Target, a PemK/MazF family toxin from Alphaproteobacteria: MTFEPFDVVVLPFPYSDRLAEKRRPALVVSAAGMGASLERLWVAMITTDRDRRLFGDASIGDPDAAGLPAASIIRASKIATIELTHVVRRAGRLATADQDAARLALKACAGF

Starting nanobody, numbered sequentially along its chain: EVQLVESGGGLVQAGGSLRLSCVASGITIEYDIMAWYRQPPGNERDWVATILLDLTSYADSVKGRFTVSRDNAKNTLYLQMNSLEPEDTATYYCWDQSNAIWGQGTLVTVSS

In silico complex, binder last:
């Protein structure tokens, strides 16, 4: 299976603070060729935790396109590498304006 | 108490220019993902431009004609609109995407 940048996927996000948390949405930020070649993805955290604001946080303007049932943010500062086999499903894909916000946030956080 | 207030809209001839302002109060926008959207009469709200720090992105329909910028000392977001066309007629909205806060909008009418 190949996932493209800005696909929203459901997976057990690594380095969670809670062992009981099994699945959450995450944003694919790696190129499709990386997944096909290495069977790995880079993902950014998606969270509903709106009490804390971090640099690079982007509110998702169209949660329906992303397949998200609740108001959510992309936390561009929290990136993980995940094994492709850990992906449960694709929930959706960011709408174009949300992709553009995510691009700027990821660039700013990565230093490019 | 947190507000985004747009201004600078009005009637302008095709080929003309306008500068829109969005003044933020109750929050500091220096590190926020800020965007401009527009809603043409009878249509959905369309993304126009996004800025984070010195990084910018534009919708294809406005590239080369519109420039988004920010004055951090005045806590103000700007949209410089040049070479205006009748198709640019819309209500223009400021959006703090980091905090999910919308302004009230300012109407721009471009006459032929």
């Amino acid at each position: 299976m190949t996932f493209e940048p800005f696909d929203v996927v459901v997976l057990p996000f690594p380095y969670s603070d809670r062992l009981a948390e099994k699945r959450r949405p995450a944003l694919v930020v790696s190129a499709a060729g990386m997944g096909a070649s290495l069977e790995r993805l880079w993902v950014a955290m998606i969270t509903t935790d709106r009490d804390r604001r971090l640099f690079g946080d982007a509110s998702i303007g169209d949660p329906d396109a992303a397949g998200l049932p609740a108001a959510s943010i992309i936390r561009a500062s929290k990136i993980a590498t995940i094994e492709l086999t850990h992906v449960v499903r694709r929930a959706g894909r960011l709408a174009t304006a949300d992709q553009d916000a995510a691009r700027l946030a990821l660039k700013a956080c990565a230093g490019f | 108490e947190v507000q985004l207030v747009e201004s600078g809209g009005g009637l302008v001839q095709a080929g003309g220019s306008l500068r829109l302002s969005c003044v933020a109060s109750g929050i500091t926008i220096e590190y926020d993902i800020m965007a401009w959207y527009r809603q043409p009469p009878g249509n959905e709200r369309d993304w126009v431009a996004t800025i984070l720090l010195d990084l910018t992105s534009y919708a294809d329909s406005v590239k080369g004609r519109f420039t988004v910028s920010r004055d951090n000392a005045k806590n103000t977001l700007y949209l410089q609109m040049n070479s205006l066309e009748p198709e640019d007629t819309a209500t223009y909205y400021c959006w703090d995407q980091s905090n999910a806060i919308w302004g009230q909008g300012t109407l721009v009418t471009v006459s032929s």

The target site comprises a helical face spanning T96 to A108, a strand from D57 to S59, and loop residues including R53 and F55. The binder's CDR2 and framework W47 lie against the helix, while CDR3 meets the strand. All structures and binding effects here are computed; none is measured. Each variant changes the parent sequence, the best design so far.

## Variant 1

The changes are L to P at position 52 and T to N at 56. Binder L52 rests on target L104, A105 and A108; T56 grazes L104. Would these be expected to raise or lower binding?

Result: Lower it sharply, by prediction, with no reliable pose. Proline may distort CDR2 and sacrifice leucine's hydrophobic contact.

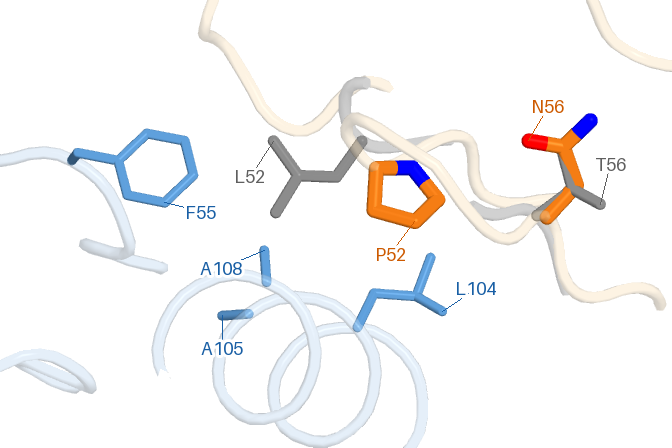
L to P at 52 and T to N at 56, overlaid on the parent's pose near target L104, A105 and A108, with old side chains gray, new ones orange and target residues blue. These views use one predicted model apiece and draw its polar contacts as dashes; only those that persist from model to model count as bonds in the text.

## Variant 2

Y becomes F at 31, Q becomes R at 97, and A becomes G at 100. Y31 contacts target F55, Q97 hydrogen-bonds to target S59 and D98, and A100 brushes S59. What would you expect for binding strength?

Result: Predicted binding falls steeply, and placement is uncertain. Arginine may be too long to reproduce glutamine's hydrogen bonds.

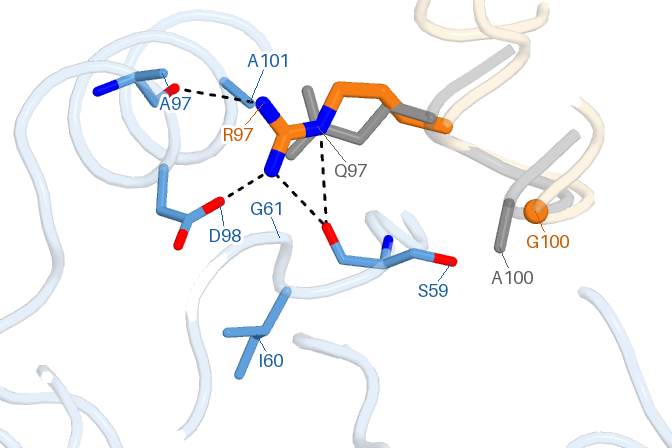
Q to R at 97 and A to G at 100, near target S59 and D98.

## Variant 3

I becomes T at 51, S becomes G at 57, and A becomes Y at 100. Their contacts are faint: I51 with target L104, S57 with target D100 and L104, and A100 with target S59. Is the binder likely to become stickier?

Result: Yes, much stickier in the model, and this becomes the parent sequence. Binder Y100 packs against S59, and T50 gains target A101. The ring plausibly fills space alanine leaves empty, though no change is tested alone.

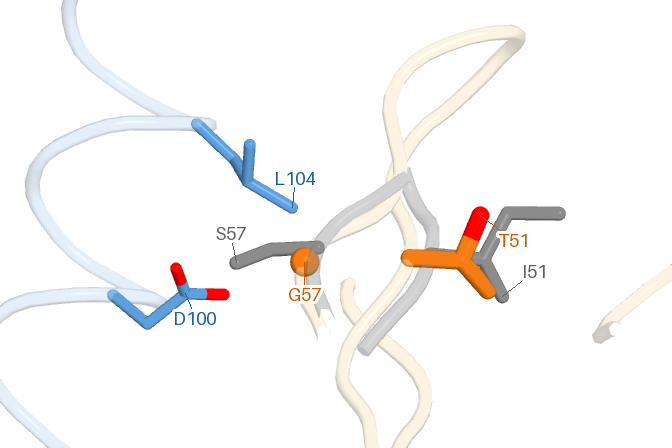
S to G at 57 and I to T at 51, near target D100 and L104.

## Variant 4

T becomes N at 56, S becomes D at 98, and N becomes E at 99. T56 grazes target L104, S98 hydrogen-bonds to target D57's backbone, and N99 to target R53. Do you estimate stronger, weaker or preserved binding?

Result: Far weaker by this estimate, without a dependable pose. The new aspartate may repel target D57, although N56 also features in variant 1.

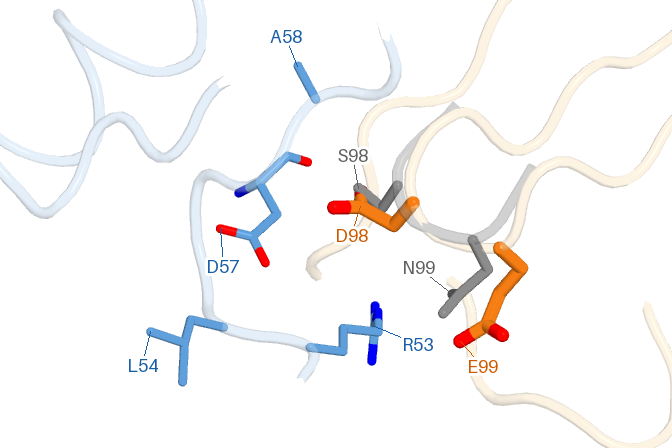
S to D at 98 and N to E at 99, overlaid on the parent's pose near target R53 and D57.

## Variant 5

Y becomes R at 31, T becomes G at 50, and L becomes F at 52. Y31 meets target F55, while T50 and L52 cover the helix around L104. Should binding rise or fall?

Result: It is predicted to fall heavily, with no convincing placement. Glycine removes packing surface, and phenylalanine may crowd the helix.

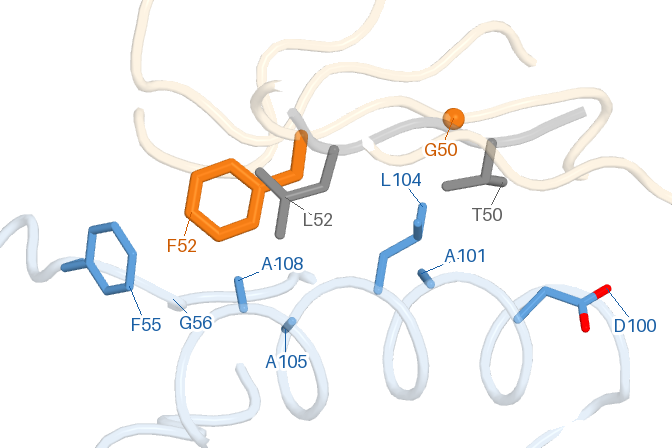
L to F at 52 and T to G at 50, near target A101, L104 and A108.

## Variant 6

Y becomes A at 31, I becomes M at 33, and Q becomes H at 97. These contact target F55, A58, and S59 with D98, respectively. What might happen to binding strength?

Result: Computed binding weakens greatly, and the pose is unresolved. Losing both an aromatic contact and glutamine's hydrogen-bonding geometry could explain it.

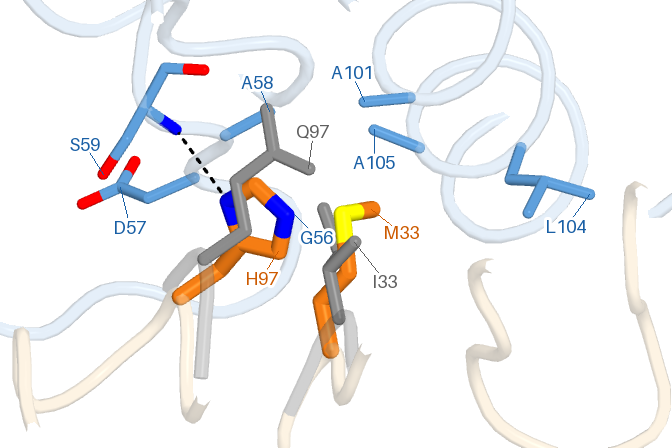
Q to H at 97 and I to M at 33, near target A58 and S59.

## Variant 7

Y becomes F at 31 and N becomes R at 99. Y31 lies against target F55; N99 touches and hydrogen-bonds to target R53. Is a stickier binder likely?

Result: Yes, predicted stickier, and both changes carry forward. F31 keeps the F55 contact, suggesting the hydroxyl is dispensable, and binder W47 picks up target T96. R99 packs against R53 despite their like charges, so the contacts do not readily explain the gain.

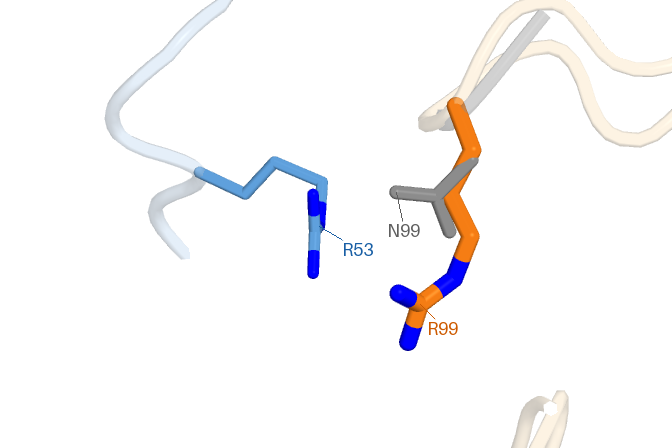
N to R at 99, beside target R53.

## Variant 8

T becomes D at 28 and D becomes A at 32. Neither CDR1 residue steadily touches the target. Would you estimate that binding strengthens, weakens or holds?

Result: It weakens greatly, by this estimate. Neither replacement makes steady contact, but binder R99 loses target R53, hinting at an indirect effect on loop shape.

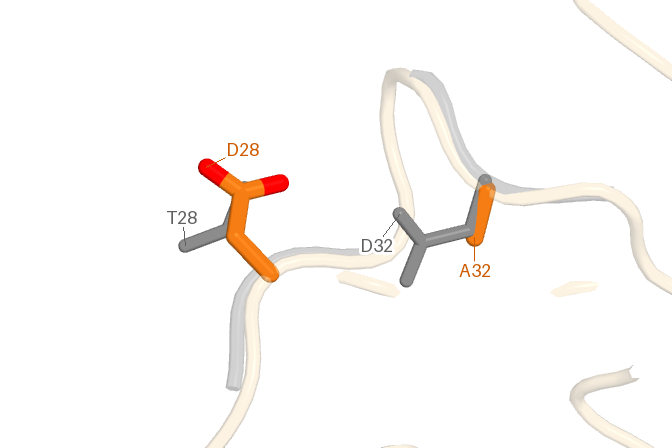
T to D at 28 and D to A at 32, with no target residue close enough to draw.

## Variant 9

I becomes L at 29, D becomes A at 32, and S becomes T at 98. Only S98 has a steady partner, target D57's backbone. Would these raise or lower binding?

Result: Lower it substantially, in the prediction. Yet T98 keeps that hydrogen bond and adds backbone bonds to target R53 and S59. Suspicion falls on the change at 32, shared with variant 8.

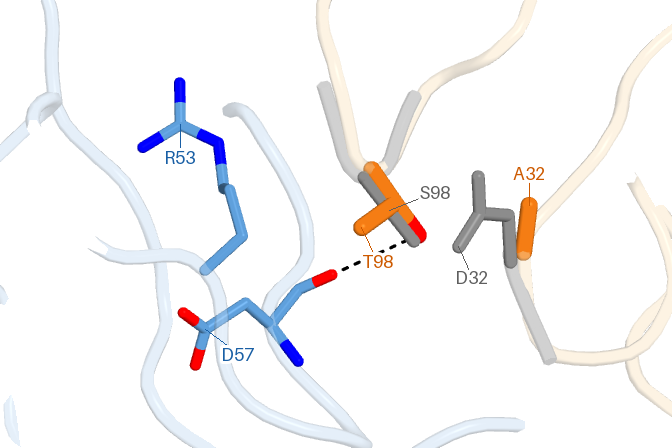
S to T at 98 and D to A at 32, with target R53 and D57.

## Variant 10

F becomes H at 31 and L becomes I at 55. F31 contacts target F55; binder L55 covers target L104, K107 and A108. What do you expect of binding?

Result: A large predicted loss, with no trustworthy pose. Histidine is more polar than phenylalanine, and isoleucine's earlier branching may fit the helix poorly.

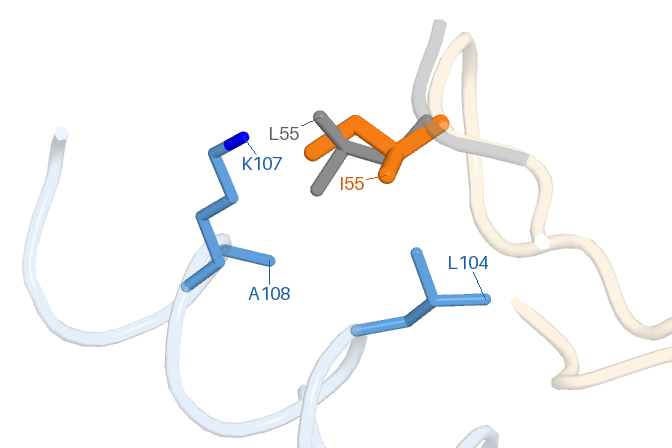
L to I at 55, near target L104, K107 and A108.

## Variant 11

L becomes F at 53, L becomes Y at 55, and T becomes V at 56. Binder L53 meets target F55, L55 rests on the helix, and T56 skims target L104. Will the binder likely be stickier?

Result: No, it is modelled as far less sticky, and its position is uncertain. Two rigid rings may overfill spaces that suit leucine.

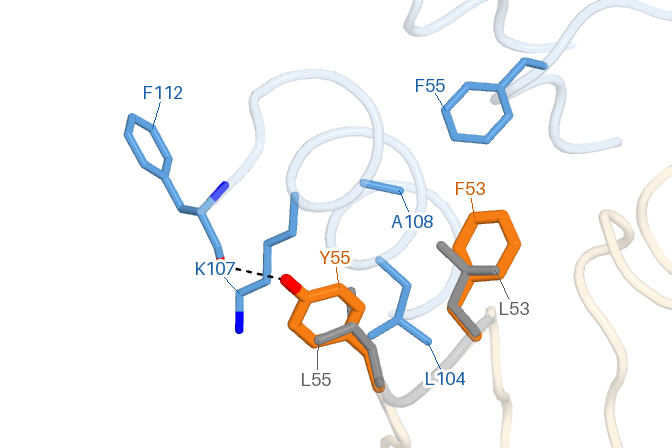
L to Y at 55 and L to F at 53, near target F55, L104 and K107.

## Variant 12

T becomes H at 56 and R becomes Q at 99. T56 lightly contacts target L104, and R99 lies against target R53. Is your estimate stronger, weaker or unchanged binding?

Result: Much weaker, as computed, with no settled pose. Removing the charge repulsion does not suffice; histidine may fit badly, or arginine's packing may matter.

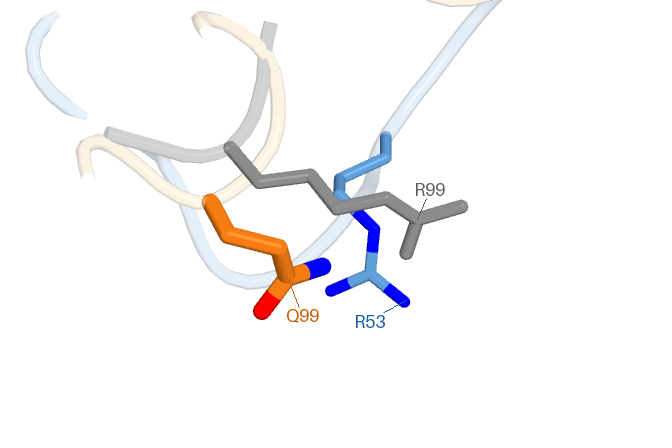
R to Q at 99, overlaid on the parent's pose beside target R53.

## Variant 13

T becomes N at 50, W becomes Y at 95, and R becomes W at 99. These touch target A101 with L104, G61, and R53, respectively. Should binding go up or down?

Result: Far down, by prediction, without a reliable placement. Asparagine may suit the nonpolar helix patch poorly, though either aromatic change could contribute.

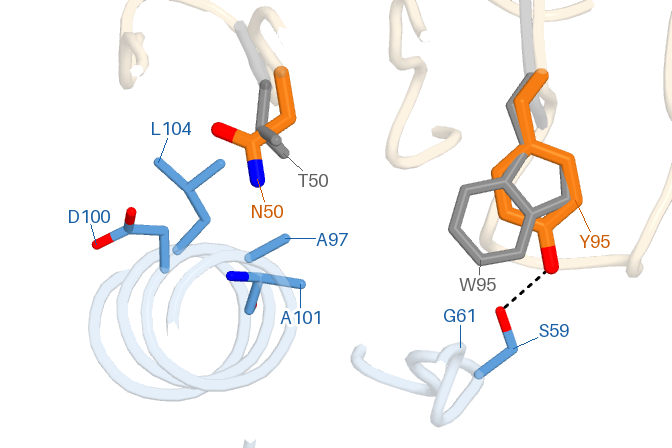
T to N at 50 and W to Y at 95, near target G61, A101 and L104.

## Variant 14

T becomes D at 28, Y becomes D at 58, and S becomes T at 98. T28 and Y58 lack steady contacts; S98 hydrogen-bonds to target D57's backbone. What would you expect binding to do?

Result: It is predicted to strengthen, making this the parent sequence. T98 retains the bond, packs against D57 and bonds through its backbone to target R53. Its extra methyl may help, although both aspartates, still without steady contacts, arrive alongside it. Since D28 and T98 are tolerated here, losing binder D32 becomes the likeliest problem in variants 8 and 9.

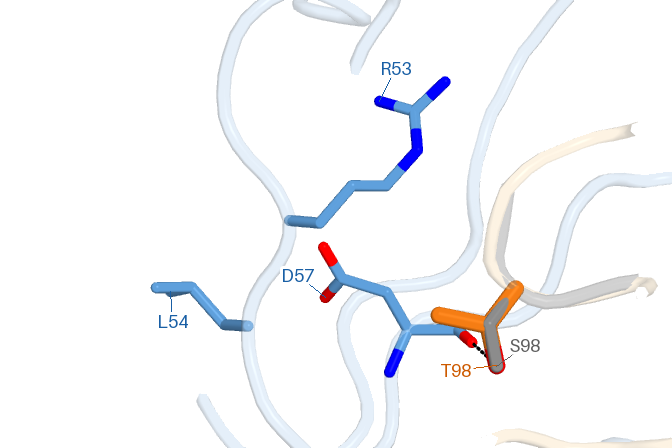
S to T at 98, near target R53, L54 and D57.

## Variant 15

F becomes I at 31, T becomes R at 51, and Y becomes R at 100. F31 and Y100 rest on target F55 and S59; T51 grazes target L104. Is the binder likely to get stickier?

Result: No, far less sticky in the model, with no credible pose. Losing two packed rings is a plausible cause.

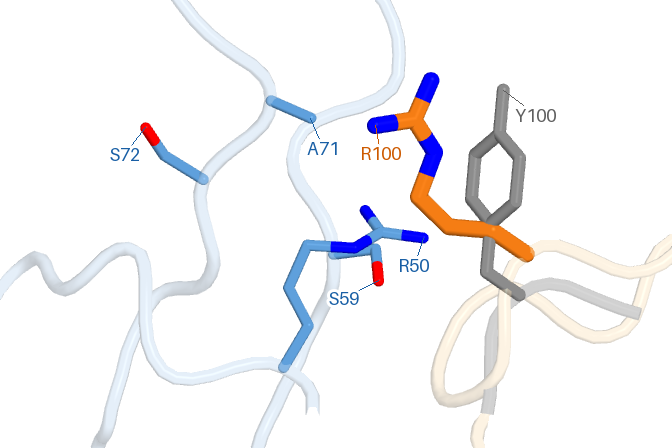
Y to R at 100, near target R50 and S59.

## Variant 16

L becomes Y at 52, G becomes D at 57, and R becomes P at 99. L52 covers target L104, A105 and A108; G57 skims target D100 and L104, and R99 now only brushes target R53. Do you estimate that binding strengthens, weakens or holds?

Result: It weakens severely, by this estimate, and placement is uncertain. Tyrosine may crowd the helix, aspartate may repel target D100, and proline may bend CDR3.

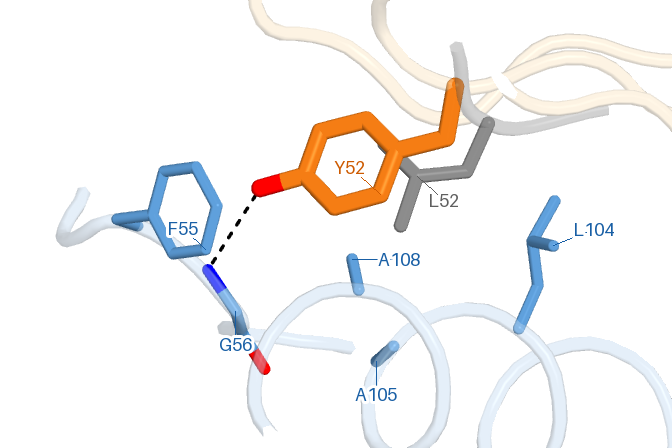
L to Y at 52, near target L104, A105 and A108.

## What the predictions favor

Variant 14, which includes the changes from variants 3 and 7, is best overall, with a confidently modelled interface and far better predicted binding than the start.

Its sequence: EVQLVESGGGLVQAGGSLRLSCVASGIDIEFDIMAWYRQPPGNERDWVATTLLDLTGDADSVKGRFTVSRDNAKNTLYLQMNSLEPEDTATYYCWDQTRYIWGQGTLVTVSS

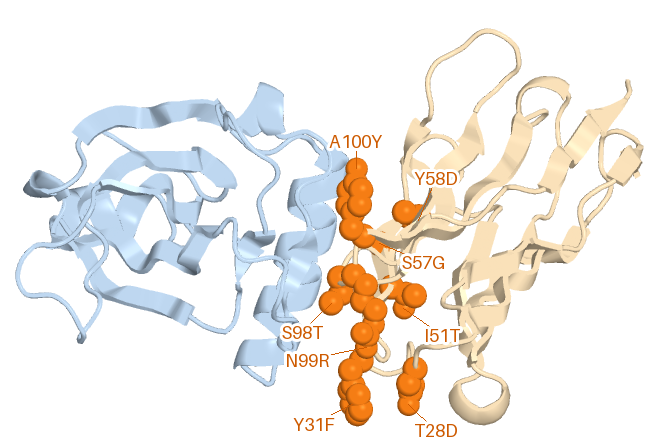
The final complex, with the target pale blue, the binder pale orange and changed side chains as orange spheres.

Against the target helix, the predictions favor binder W47, compact T50, and leucines at 52 and 55. Target F55 suits phenylalanine at binder position 31 and leucine at 53, with I33 covering target A58. Along the strand, they favor the hydrogen bonds of binder Q97 and T98, and the ring of Y100 against target S59.

Because changes come in groups, individual preferences remain inferences. The predictions argue against proline or bulky rings in place of the CDR2 leucines, replacing Q97, placing acids beside target D57 or D100, and removing binder D32, even though it has no steady contact with the target.